# Point mutants of a minibinder against a putative redox protein

The target is a putative redox protein, a regulator of disulfide bond formation, from Alphaproteobacteria.

Target sequence: MSDGDTLDLRGLKCPLPVLRLRKHLRDLASGAKIRIETTDPLAVIDIPHFCQEAGHPLISNEAVDGGHAFVIEKA

Starting binder sequence: SMPRLKKKMKELKKKMKGESAAKRALFKELEADFATSMKEYPKLFPDVSDDDFEDFIIPQVEGFVNKLINL

All structures and outcomes below are computed predictions, and binding has not been measured.

## Y41L

The predicted outcome of Y41L is a loss of target engagement relative to the starting design, which remains the incumbent, the best design so far. Y41, in binder helix 2, only grazes target L16, and the leucine mutant cannot be placed reliably on the target. So light a contact does not explain the loss.

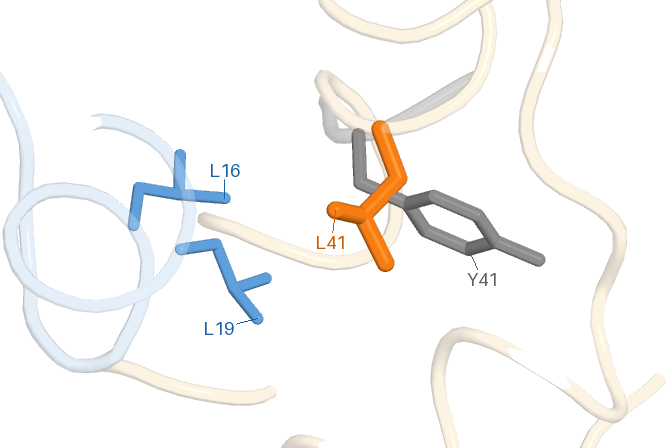
Y41L beside target L16 and L19, with the old side chain in gray, the new one in orange and target residues in blue. Only one of the repeated predictions is pictured each time, with dashes for its possible hydrogen bonds; some don't hold up in repeat predictions, and the text doesn't count them.

## F64Y

F64Y, in binder helix 3, is predicted to disfavor binding. The incumbent's F64 rests against target L42, I45 and D46, whereas the mutant has no dependable bound model. Tyrosine adds only a hydroxyl, which suggests that extra length or polarity is poorly tolerated here.

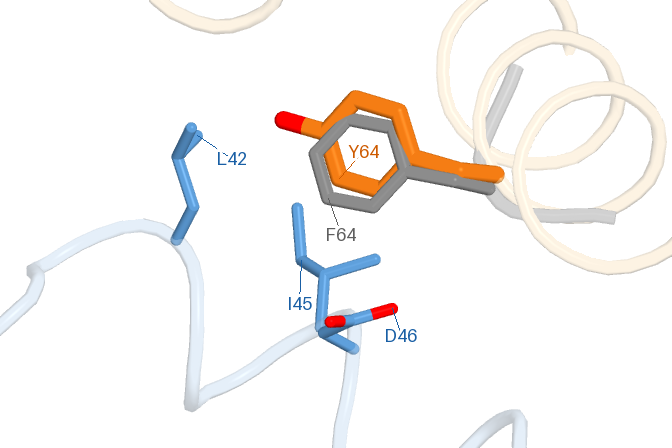
F64Y with target L42, I45 and D46.

## D33Y

For D33Y, the prediction is a large loss of affinity. D33, in binder helix 2, lies against target K13 and C14, near the like charge of target D40. Tyrosine removes that potential repulsion, yet the binding mode becomes uncertain, perhaps because the ring fits poorly against these target loops.

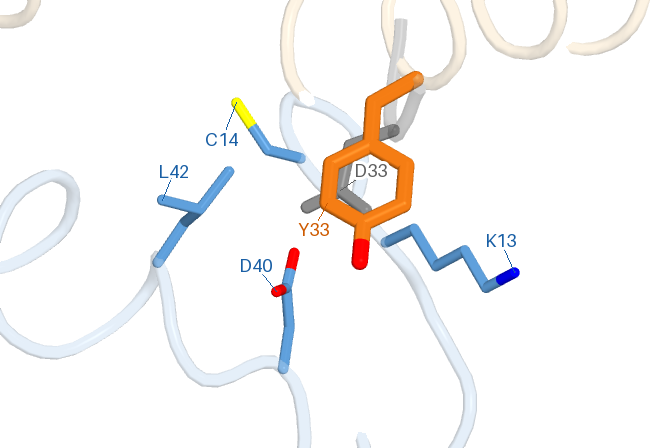
D33Y with target K13, C14, D40 and L42.

## F64V

The modelled effect of F64V on engagement is an improvement, and this mutant becomes the incumbent. Valine keeps the contacts with target I45 and D46 but gives up L42. Meanwhile, binder Q60 gains hydrogen bonds to the side chain and backbone of target D46. A compact nonpolar residue may let helix 3 settle in a way that phenylalanine and tyrosine do not.

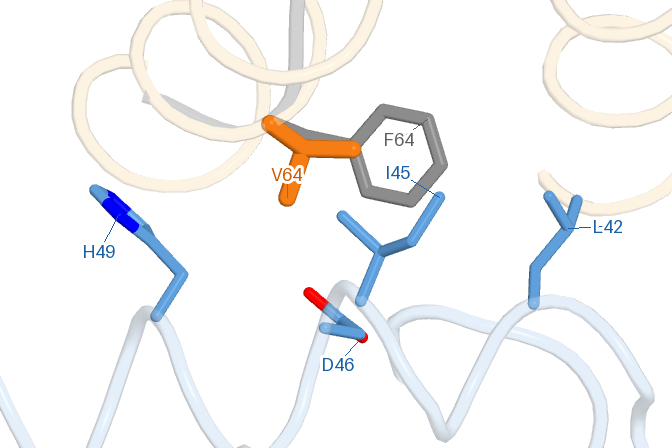
F64V with target L42, I45, D46 and H49.

## Q60I

Q60I, in binder helix 3, is expected to strongly disfavor binding. The incumbent's glutamine hydrogen-bonds to target D46 and leans on target F50, while the mutant yields no reliable complex. An isoleucine side chain cannot form hydrogen bonds, which probably accounts for much of the loss.

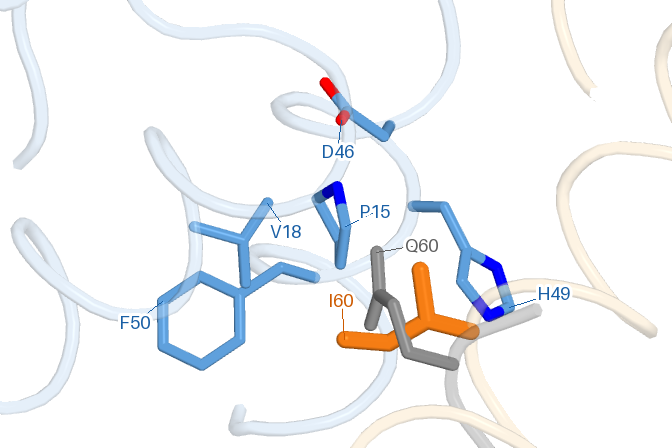
Q60I with target P15, V18, D46, H49 and F50.

## L30M

For L30M, the computed result is a loss of affinity. Both side chains reach from binder helix 2 to target L42, but in the mutant, binder E29 comes close to target D40. Repulsion between these acids may contribute, as may the greater flexibility of methionine.

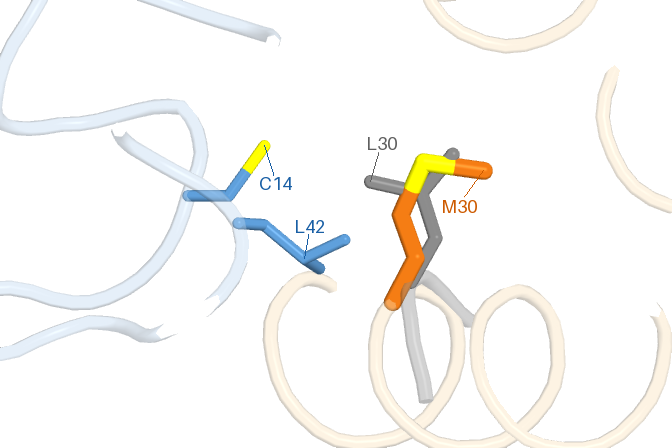
L30M with target C14 and L42.

## G63K

The predicted consequence of G63K for engagement is a large loss. G63, in binder helix 3, makes only marginal contact with target H49, and with lysine the binder's placement is uncertain. A long, charged side chain may not fit where the helix passes the target.

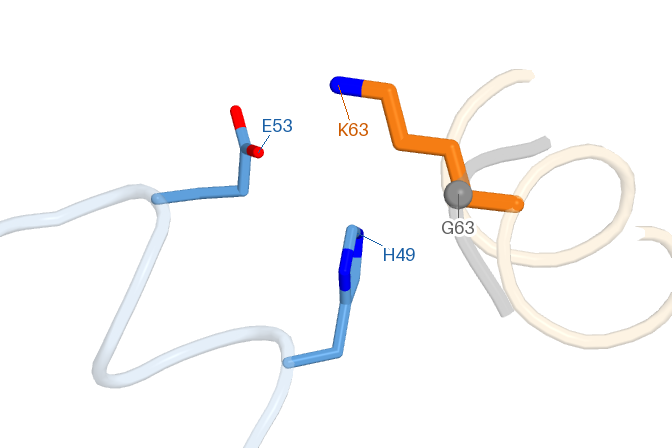
G63K with target H49 and E53.

## V64Q

V64Q, in binder helix 3, strongly disfavors binding in the model. Valine sits against target I45 and D46, whereas glutamine gives no trustworthy bound arrangement. Together with the aromatic variants, this suggests that the position is best filled by a side chain that is both small and nonpolar.

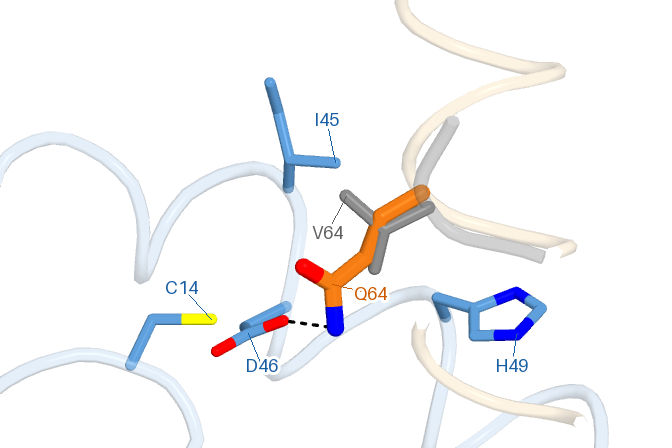
V64Q with target C14, I45, D46 and H49.

## F34V

For F34V, the prediction is a gain of affinity, and the mutation joins F64V in the incumbent. F34, in binder helix 2, covers target C14 and P15, while valine merely brushes C14. Other contacts shift: binder L30 gains target C14, and binder F56 and Q60 exchange target F50 for P15. Removing the ring may let neighboring side chains close around this target loop.

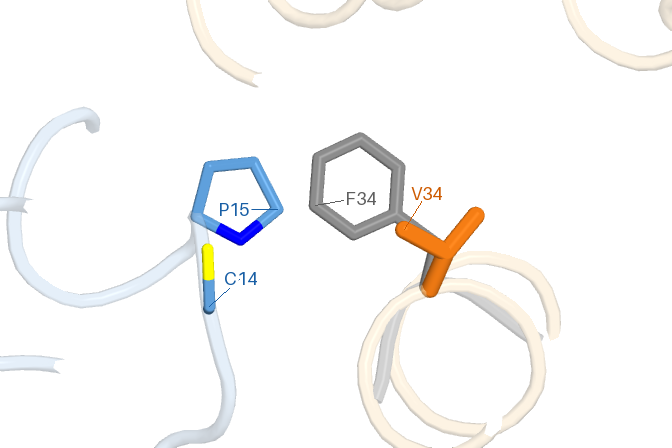
F34V with target C14 and P15.

## D33S

The computed outcome of D33S for engagement is a large loss. Serine retains the contacts with target K13 and C14 and removes the like charge near target D40, but binder T36 loses its contact with target K13. Aspartate may help align helix 2 with the loop, although the contacts do not fully explain so large an effect.

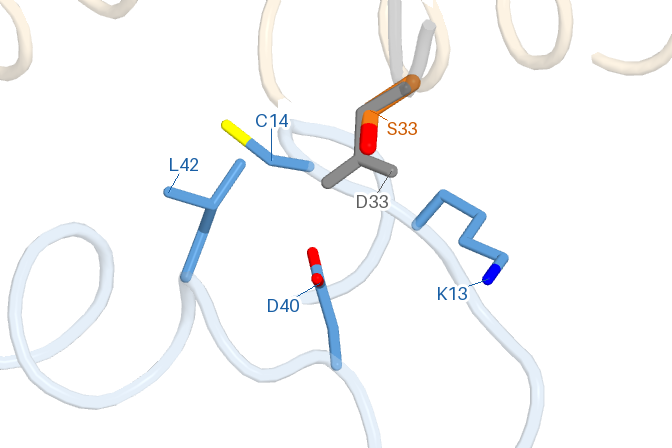
D33S with target K13, C14, D40 and L42.

## L68I

L68I, near the end of binder helix 3, is predicted to strongly favor binding and is carried forward. Leucine packs against target I45, which isoleucine scarcely reaches, but binder D33 gains a hydrogen bond to the backbone of target C14. The benefit may therefore be indirect, with altered branching adjusting how the binder's helices sit on the target.

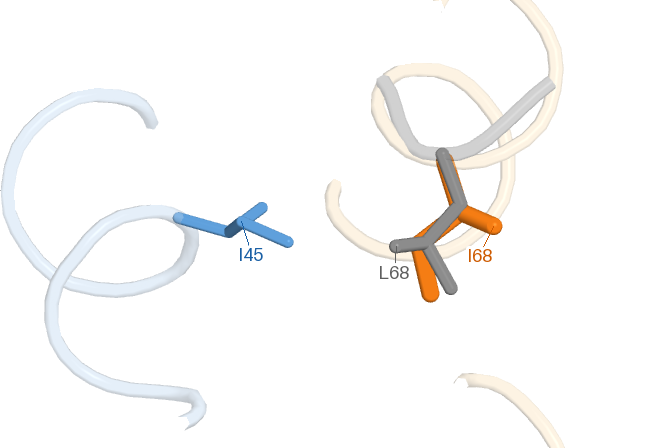
L68I with target I45.

## I57A

For I57A, the modelled result is a gain of affinity, and this mutant becomes the incumbent. I57, in binder helix 3, presses on target P15, whereas alanine only skims it. No new contact explains the gain. As with F34V, less bulk beside the rigid proline may ease the fit.

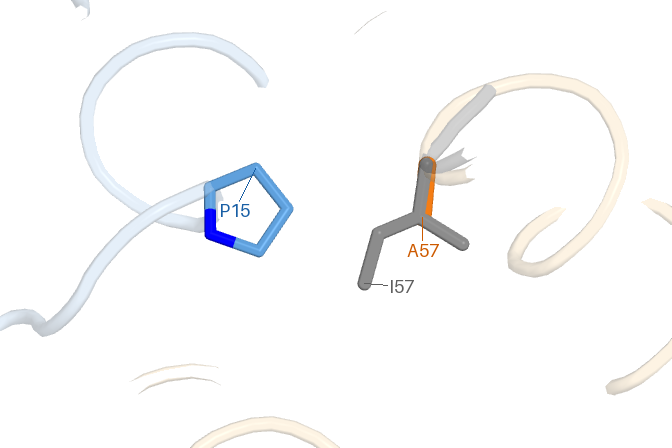
I57A with target P15.

## D33M

The expected effect of D33M on engagement is a loss. Methionine lies against target K13 and D40 but lacks aspartate's packing and backbone hydrogen bond with target C14. The salt bridge from binder D47 to target K23 also disappears. Tyrosine, serine and methionine all fall short, suggesting that aspartate's fit to the loop outweighs any repulsion from D40.

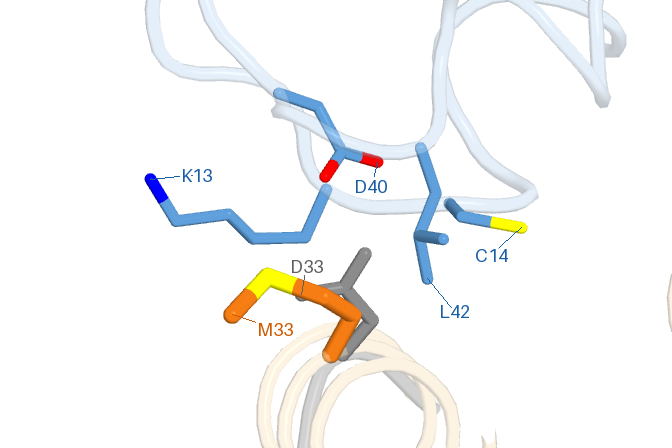
D33M with target K13, C14, D40 and L42.

## L44F

L44F, at the end of binder helix 2, has a roughly neutral influence on predicted binding, so the incumbent stays. L44 makes a backbone hydrogen bond with target R20, while phenylalanine instead contacts target L12. The two interactions may be of similar value.

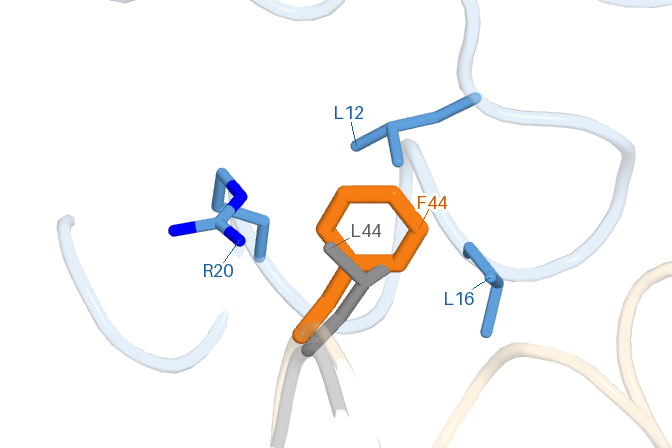
L44F with target L12, L16 and R20.

## F56Y

For F56Y, the prediction is a loss of affinity. F56, in binder helix 3, nestles among target P15, V18, L19 and R22. Tyrosine keeps only L19 and R22, and binder F45 loses its contact with target K23. The hydroxyl probably resists burial in this largely nonpolar patch and displaces the ring.

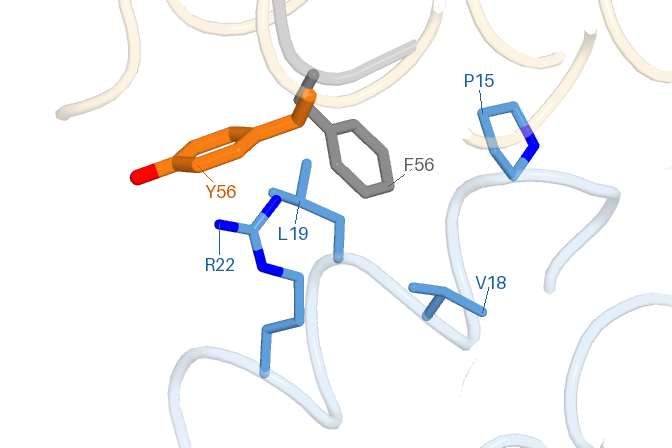
F56Y with target P15, V18, L19 and R22.

## S37M

The modelled outcome of S37M for engagement is a large loss. S37, in binder helix 2, hydrogen-bonds to the backbone of target K13 and C14 and touches target L16. Methionine contacts K13 and L16 but forms neither bond. A short hydroxyl side chain appears to suit this stretch of backbone better than a long nonpolar one.

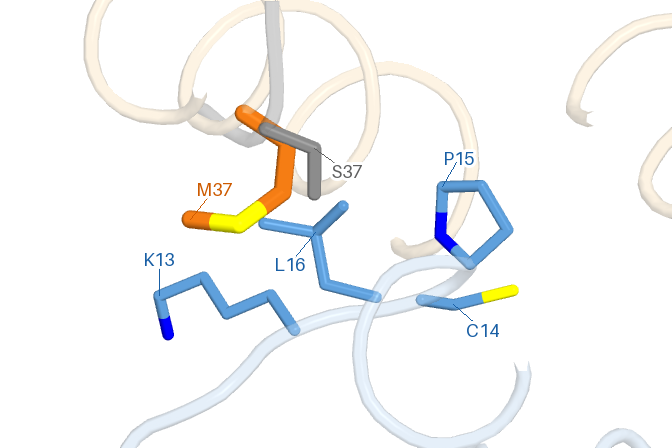
S37M with target K13, C14, P15 and L16.

## F53Q

F53Q, in binder helix 3, is predicted to disfavor binding. Phenylalanine covers target L16 and L19, whereas glutamine hardly reaches L19. Binder F45 also loses target L16, binder D47 loses its salt bridge to target K23, and binder F56 trades target P15 for F50. The ring thus seems to support the surrounding interface as well as burying the leucines.

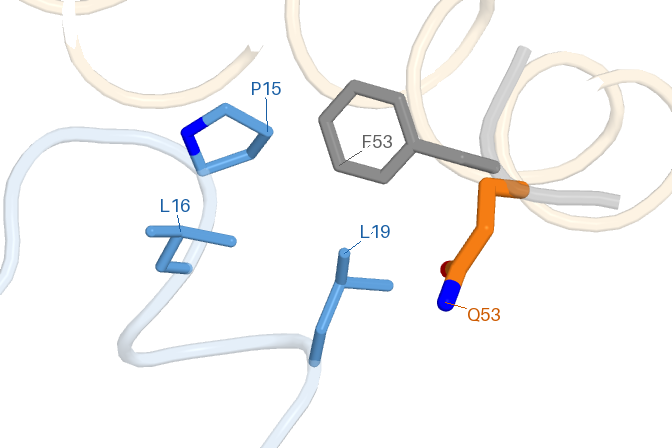
F53Q with target P15, L16 and L19.

## F34V+I57A+F64V+L68I

The best design overall is F34V+I57A+F64V+L68I. It is predicted to bind far better than the starting design, and its interface is modelled with confidence.

Final binder sequence: SMPRLKKKMKELKKKMKGESAAKRALFKELEADVATSMKEYPKLFPDVSDDDFEDFAIPQVEGVVNKIINL

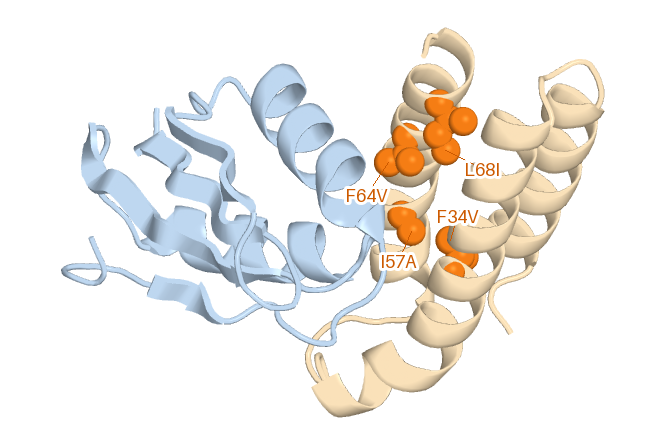
The whole final complex, with the target in pale blue, the binder in pale orange and the side chains of F34V+I57A+F64V+L68I as orange spheres.

The predictions favor a binder that covers the target's nonpolar P15, L16, V18 and L19 with phenylalanines at positions 45, 53 and 56, although only the last two are varied here. They also favor precisely placed polar side chains: binder D33 and S37 against the backbone of the target's K13–C14 loop, and binder Q60 against target D46. Binder D47 and K67, both untested, add polar links to target K23 and Q52, respectively.

Around these anchors, the predictions favor compact nonpolar residues on the binder, namely valine at 34 and 64 and alanine at 57, along with isoleucine at 68. Position 44 accepts leucine or phenylalanine. They argue against more polar side chains at 53, 56 and 64, nonpolar replacements for S37 or Q60, methionine at 30, leucine at 41 and lysine at 63. They also favor keeping binder D33, despite its acidic neighbor on the target.